The surface that this nanobody covers on a tetratricopeptide repeat protein from Succinimonas amylolytica is built from neighbouring helices and their connecting loops. One part exposes aromatic and aliphatic side chains and meets mainly CDR2 of the binder. The other is more polar and meets CDR3.

Target sequence: MYDESGCFNLGHLYINGHGVRQDYQQAGTYFEKACNLSNGSVCIFIGNLYADGQGVKQDYHQAKTYYEKACNLNYGLGCRYLGNLYENGEGVRQNYQTAKEYYGKACDLGHQGGCDIYRELKQKGY

Starting nanobody sequence: EVQLVESGGGVVQPGGSLRLSCVASRIGIRLLIVAWYRQTPGNQRDWLATIYPLDLKAYADSVKGRFTVSRDNAKNTVYLQMNSLRPEDTALYYCRDEDNDYWGQGTLVTVSS

Modelled complex:
């Protein structure tokens, strides 16, 4: 099965152990396939699961991975969330300049919140 | 200009149900990530639920099992079905277009005897 919906459903089954033995590595394989086949929205969903600890152990390093995938697919919200991680030092060392750059990319991709935060950080000298 | 308009708030007794609507104009909601938040006076907005494309959904622990988010593309509307309402669910409820960072104006829900 190669469509993003089927890959996500398999990942979800493995993360929860519903009808299969729970297997986080196999869940991750299917989630990565779903993220790569989508235009970014599944990447955001998976990133948020890890950032919030929703049905998985909270893991900002994993959230960063999926937000990066979304941002690299030119999904502006992924760049915005990646900027949030750098601004707050979640799963990465805090870095306002790097955050500003990701917010700027989100802005260029049409995310208004990215534009607003980019401007605020620029006004603060970053 | 995108507008999101919430409706369906009101006064309900504990244990009751309400369905909130979030209607979008000037943009289709089929591919949007739409979330519901609520806010009580003096507090930050708390995330409740998000609906993603492909009907993927996530819920805050505080509402899981009681609230359901859904989407009707033909009506350009996202719904929040709230069941088993409690006094602590009293708040101003907002929908948000996460993709474009637009907020609705909010709809008030009051749960009291």
């Amino acid at each position: 099965m190669y469509d993003e919906s089927g890959c996500f459903n398999l990942g979800h089954l493995y993360i929860n152990g519903h009808g299969v033995r729970q297997d986080y590595q196999q869940a991750g394989t299917y989630f990565e396939k779903a993220c790569n086949l989508s235009n970014g929205s599944v990447c955001i969903f998976i990133g948020n699961l890890y950032a919030d600890g929703q049905g998985v152990k909270q893991d900002y390093h994993q959230a960063k991975t999926y937000y990066e995938k979304a941002c690299n697919l030119n999904y502006g919200l992924g760049c915005r969330y990646l900027g949030n991680l750098y601004e707050n030092g979640e799963g990465v060392r805090q870095n306002y300049q790097t955050a500003k750059e990701y917010y700027g990319k989100a802005c260029d991709l049409g995310h208004q919140g990215g534009c607003d935060i980019y401007r605020e950080l620029k006004q603060k000298g970053y | 200009e995108v507008q999101l308009v919430e409706s369906g708030g009101g006064v309900v007794q504990p244990g009751g149900s309400l369905r909130l609507s979030c209607v979008a104009s000037r943009i289709g909601i089929r591919l949007l990530i739409v979330a519901w938040y609520r806010q009580t006076p003096g507090n930050q907005r708390d995330w409740l639920a998000t609906i993603y494309p492909l009907d993927l959904k996530a819920y805050a622990d505080s509402v899981k099992g009681r609230f359901t988010v859904s989407r009707d593309n033909a009506k350009n509307t996202v719904y929040l079905q709230m069941n088993s309402l409690r006094p602590e669910d009293t708040a101003l409820y907002y929908c948000r277009d996460e993709d474009n960072d637009y907020w609705g104006q909010g709809t008030l829900v009051t749960v009291s005897s």

Residues are numbered sequentially along each chain, without an antibody scheme. All structures and outcomes here are computed, reflecting predicted interface quality with no experimental support.

At the outset, binder Y52, P53, L54 and L56 of CDR2 lie across target E4, F8, S41, I44, F45 and N48, while I33 of CDR1 touches target I44 and Y75. CDR3 faces target Y75, R80, H111, G113 and D116. Each mutant is compared with the parent sequence, meaning the best design so far, and its mutations are kept only if it ranks better.

The D99S mutant, altered in CDR3, ranks about the same as the parent sequence. Aspartate forms a hydrogen bond with target Y75 and serine preserves it, while binder I33 gains a contact with target S41. The bond apparently needs no negative charge. With no advantage to serine, D99 stays.

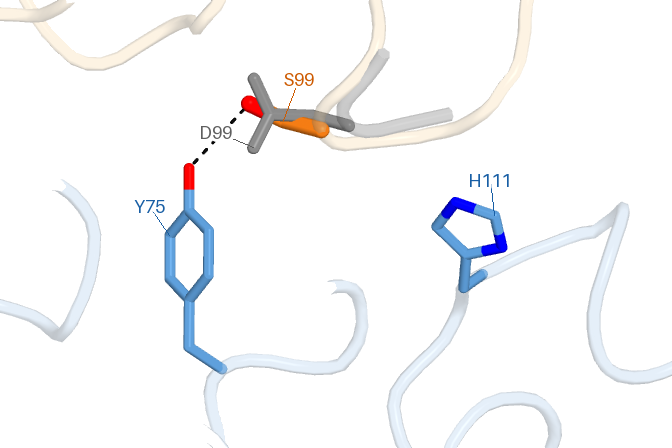
D99S beside target Y75 and H111, with the old side chain in gray, the new one in orange and target residues in blue. Dashes in these pictures mark polar contacts in a single prediction; the text counts only contacts that most of the models share.

In CDR1, I33M is predicted to weaken binding greatly. Isoleucine rests against target I44 and Y75, whereas the mutant cannot be placed reliably on the target. Methionine is also hydrophobic, so the compact, branched shape of isoleucine may be what matters.

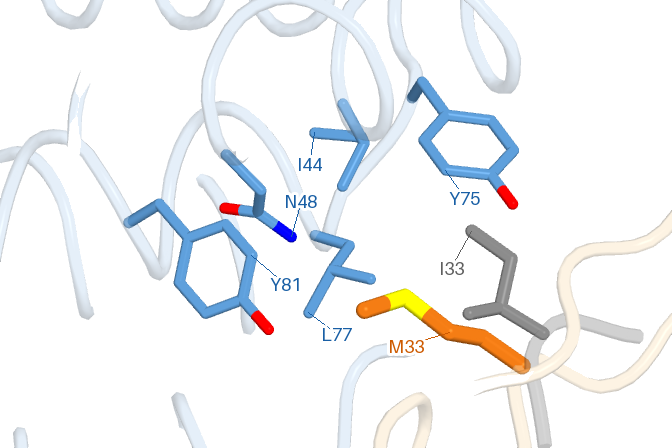
I33M with target I44, N48, Y75, L77 and Y81.

With Y52P in CDR2, predicted affinity decreases sharply. The tyrosine lies against target I44 and F45 and hydrogen-bonds to N48; with proline, no convincing complex emerges. Proline supplies neither the aromatic face nor the hydroxyl, and its constrained backbone may also distort the loop.

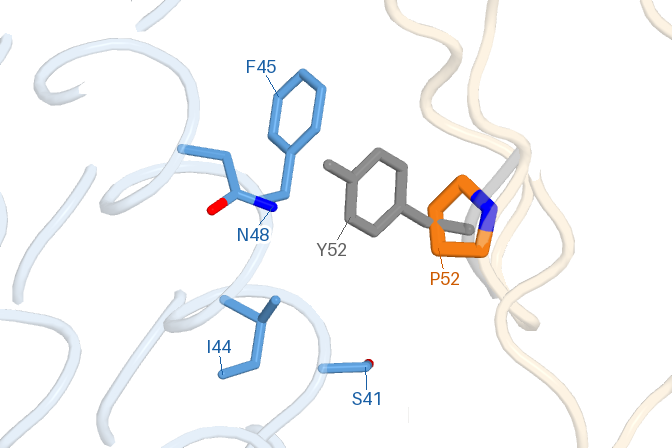
Y52P laid onto the parent's pose, with target S41, I44, F45 and N48.

The double mutant L54N/L56M ranks far worse. In the parent sequence, L54 touches target E4 and L56 meets the rings of target F8 and F45, but the mutant's binding mode is uncertain. Added polarity at 54 or a more flexible chain at 56 could be responsible, and the pair does not separate them.

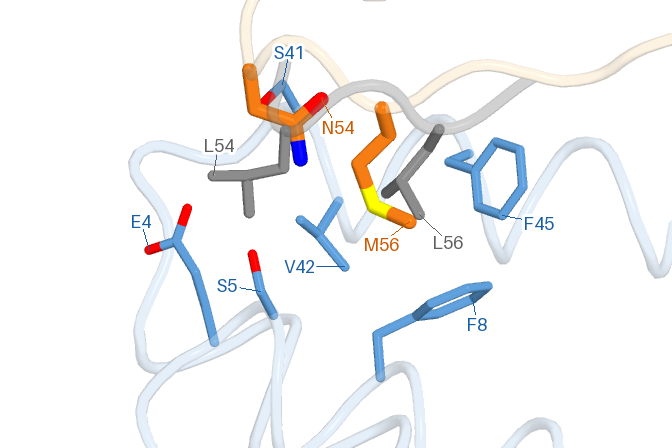
L54N/L56M with target E4, S5, F8, S41, V42 and F45.

L56D also brings a large decrease in predicted affinity. The leucine's contacts with target F8 and F45 give way to a complex with no dependable arrangement. A likely reason is that a carboxylate is costly to strip of water, and phenylalanine rings offer little in return.

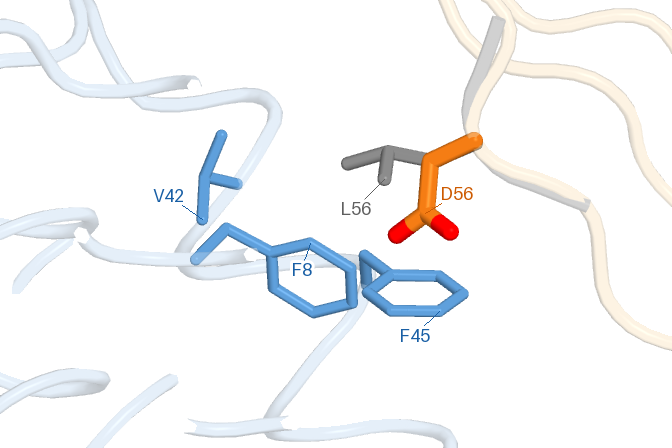
L56D superimposed on the parent's pose, near target F8, V42 and F45.

L54Y is predicted to strengthen binding. Where leucine touches only target E4, tyrosine keeps that contact, adds a hydrogen bond to E4 and extends to target S38 and V42. Binder I33 also gains contact with target S41. The broad ring seems to span surface that leucine leaves uncovered, and Y54 enters the parent sequence.

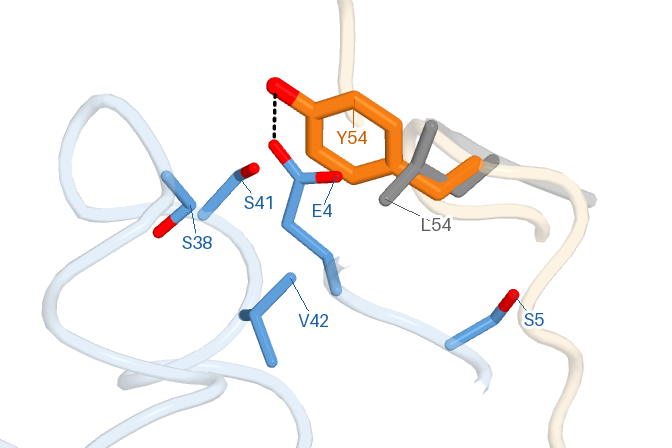
L54Y with target E4, S5, S38, S41 and V42.

Back in CDR3, D99G/N100E ranks far worse. The hydrogen bond from D99 to target Y75 is replaced by one from the glycine backbone to target R80. Position 100 stays marginal, grazing target G110 and Q112 before and Q112 and G113 after, and binder D101 loses its packing against G113. Loss of the Y75 bond or a looser loop could explain the result, though neither mutation is tested alone.

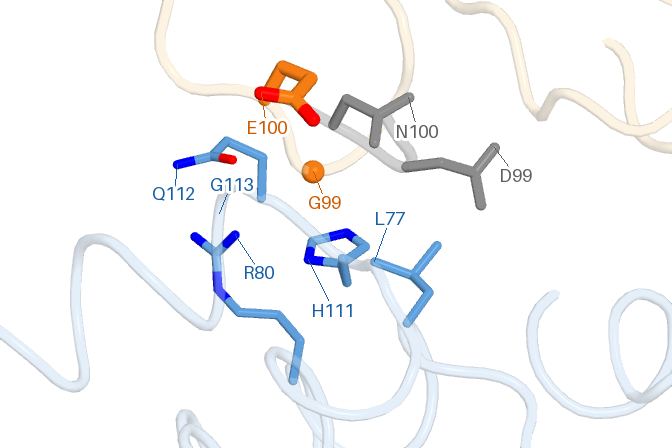
D99G/N100E, with the old binder laid onto the new pose, near target L77, R80, H111, Q112 and G113.

Y52F/Y54E is predicted to weaken binding severely, and no reliable pose is found. Phenylalanine lacks the hydroxyl with which Y52 can bond to target N48. Glutamate removes the ring that covers target E4, S38 and V42 and brings a negative charge toward E4. Either change may contribute.

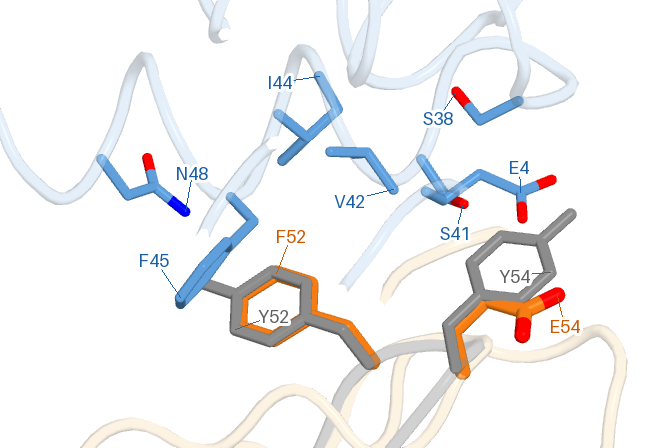
Y52F/Y54E laid onto the parent's pose, with target E4, S38, V42, I44, F45 and N48.

For Y54R, predicted affinity decreases steeply. Arginine could in principle pair with target E4, yet the mutant settles into no well-defined position. A complementary charge seems a poor substitute for the tyrosine's fit against target S38 and V42.

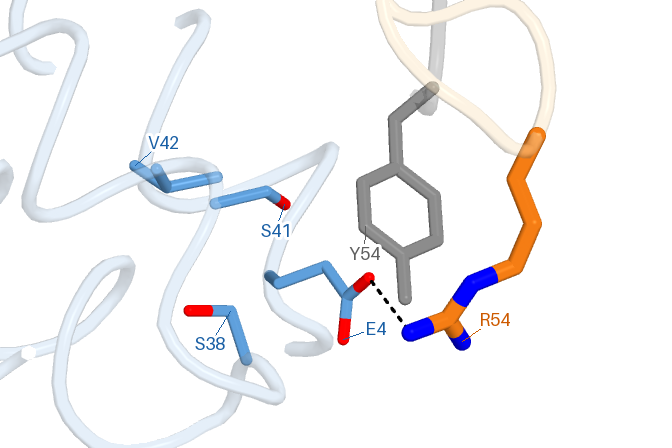
Y54R with target E4, S38, S41 and V42.

At the neighbouring position, P53Q ranks far worse. Glutamine touches target S41 just as proline does, but binder I33 loses target S41 and I44, and binder E98 loses its backbone hydrogen bond to target H111. These scattered losses suggest that the rigid proline holds CDR2 in a shape that seats the other loops.

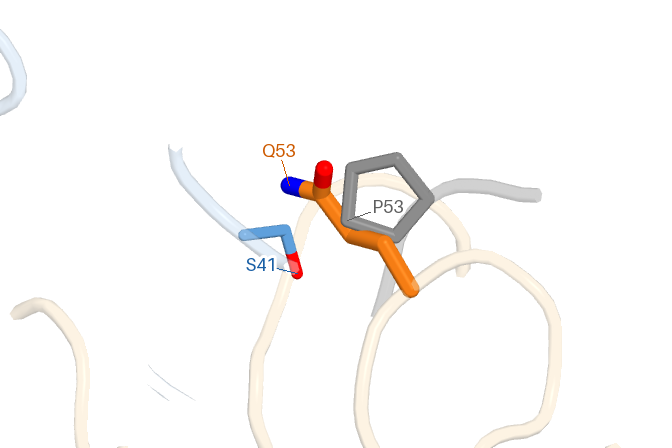
P53Q beside target S41.

With R96Q in CDR3, predicted affinity increases. The arginine sits close to target R80, another positive charge, whereas glutamine makes no persistent contact with the target. Binder E98 gains a hydrogen bond to target Y81, although I33 loses its contact with target S41. Relief of repulsion is the probable cause, so a residue may help without forming a contact of its own. Q96 is carried forward.

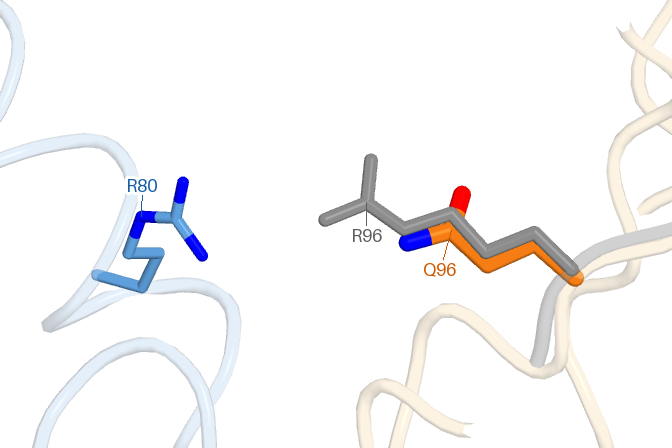
R96Q beside target R80.

Y54E, now on its own, ranks worse. In the current parent sequence the tyrosine lies against target E4, S38 and V42, without its earlier hydrogen bond. Glutamate still touches E4 and adds a backbone hydrogen bond to target S5, while binder E98 gains contact with target L77. These gains apparently fail to offset the loss of S38 and V42 and the like charge beside E4.

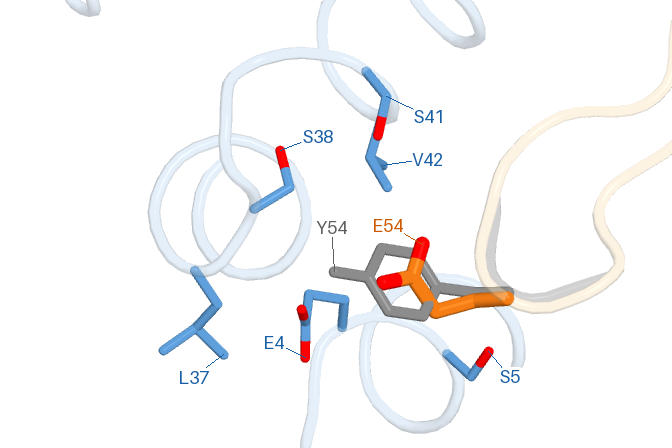
Y54E with target E4, S5, L37, S38, S41 and V42.

The opposite charge, Y54K, is predicted to weaken binding greatly. Lysine touches target E4 and forms a salt bridge with it, but gives up S38 and V42. An exposed ion pair competes with water and may be worth less than the lost packing. The contacts do not explain why lysine fares worse than glutamate.

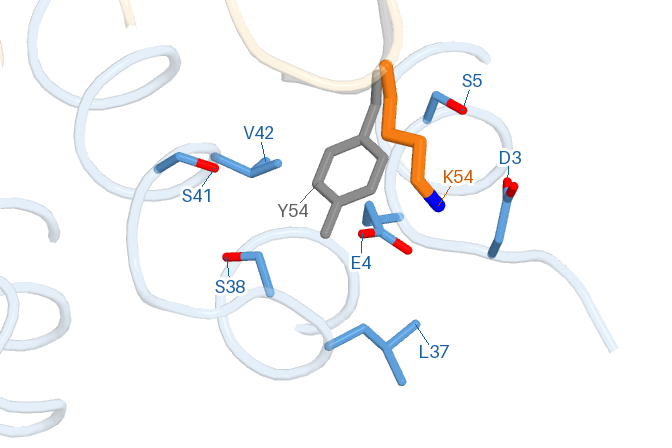
Y54K with target D3, E4, S5, L37, S38, S41 and V42.

A58M/E98D, which changes both CDR2 and CDR3, ranks better. Alanine only brushes target Q54, while methionine stretches across F45, N48, L49, D52 and Q54. Aspartate at 98 keeps the glutamate's hydrogen bond to target Y81 and backbone bond to H111, and adds contact with L77. The flexible, nonpolar methionine plausibly suits the surface around F45 and L49, but the contribution of each mutation is unresolved. Both join the parent sequence.

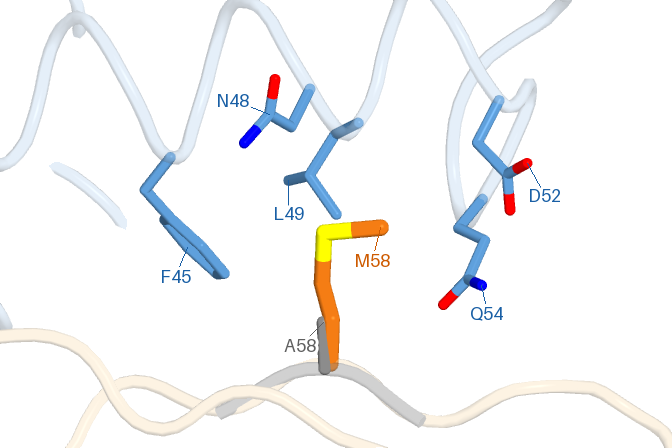
A58M with target F45, N48, L49, D52 and Q54.

D101Y in CDR3 decreases predicted affinity. By this stage the aspartate forms a salt bridge with target R80 and sits against H111 and G113. Tyrosine trades these for contact with target D116. Binder D99 gains contact with H111 but loses its hydrogen bond to target Y75, and binder I33 also leaves Y75. The bulky, neutral ring probably both removes a useful charge and shifts the nearby loops.

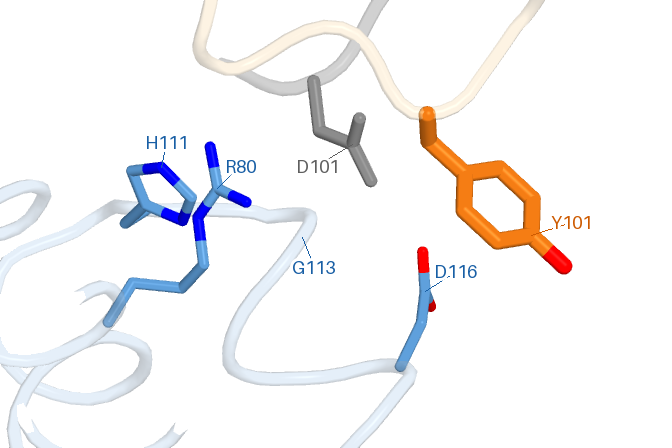
D101Y with target R80, H111, G113 and D116.

The L56I mutant ranks far worse. Leucine now nestles among target S5, F8, V42 and F45, while isoleucine reaches only the phenylalanines, and binder Y54 loses target S38. Since the side chains are isomers, shape is the likely cause: branching next to the backbone seems to fill this site less well.

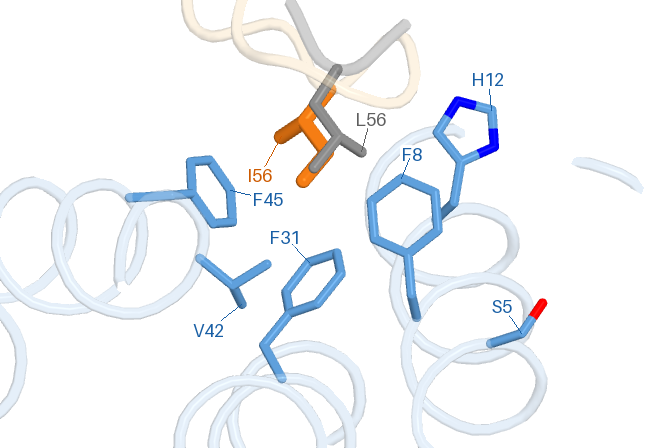
L56I with target S5, F8, H12, F31, V42 and F45.

I33K is predicted to weaken binding drastically. Isoleucine lies against target I44 and Y75, but with lysine the complex has no trustworthy geometry. Burying a charge there is probably unfavorable, and, as with methionine, a long unbranched chain may fit poorly.

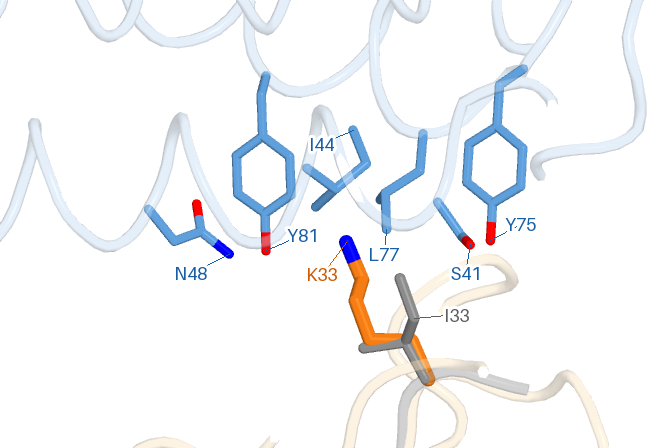
I33K superimposed on the parent's pose, with target S41, I44, N48, Y75, L77 and Y81.

With Y54S, predicted affinity decreases sharply. The tyrosine covers target E4, S38 and V42, whereas the serine mutant cannot be positioned with confidence. Serine retains a hydroxyl, which suggests that the reach and surface of the ring are what count.

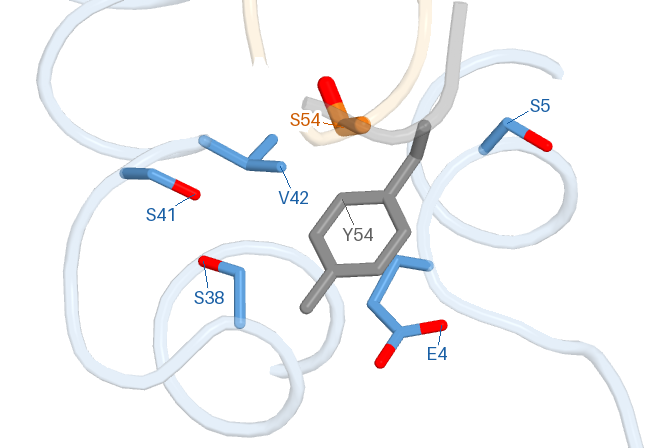
Y54S with target E4, S5, S38, S41 and V42.

The best design overall carries L54Y/A58M/R96Q/E98D. It ranks far better than the starting nanobody, and its interface is predicted with confidence.

Final sequence: EVQLVESGGGVVQPGGSLRLSCVASRIGIRLLIVAWYRQTPGNQRDWLATIYPYDLKMYADSVKGRFTVSRDNAKNTVYLQMNSLRPEDTALYYCQDDDNDYWGQGTLVTVSS

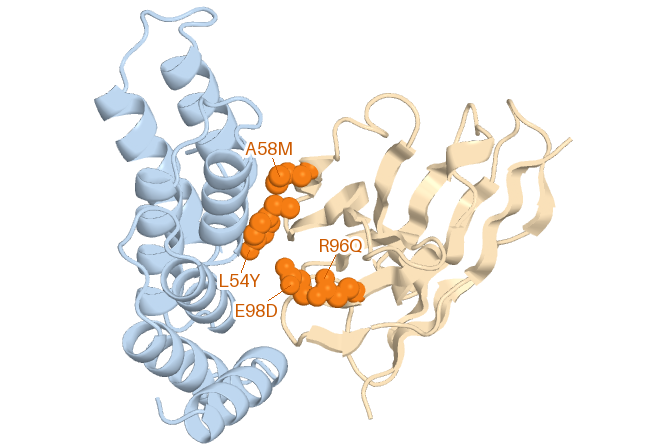
The whole final complex, with the target in pale blue, the binder in pale orange and the side chains that differ from the start as orange spheres.

Against this target, the predictions favor a binder that covers the helical surface with closely fitting, uncharged side chains. CDR2 carries much of that interface: tyrosine at 52 for target I44, F45 and N48, proline at 53 against S41, a large aromatic ring at 54 over E4, S38 and V42, and leucine at 56 among S5, F8, V42 and F45. Methionine at 58, favored together with aspartate at 98, extends the cover toward target L49 and Q54, where binder Y59 adds a backbone hydrogen bond. In CDR1, a compact isoleucine at 33 suits target I44 and Y75.

In CDR3, the predictions favor small polar partners: aspartate at 98 for target Y81 and H111, aspartate or serine at 99 for Y75, and aspartate at 101 for R80, with a neutral residue at 96. They argue against a positive charge near target R80, charged or small residues at binder position 54, long flexible chains at 33, an acid at 56, a bulky ring at 101, and adding proline at 52 or removing it at 53. Even conservative exchanges among the hydrophobic residues, such as I33M and L56I, are predicted to be costly.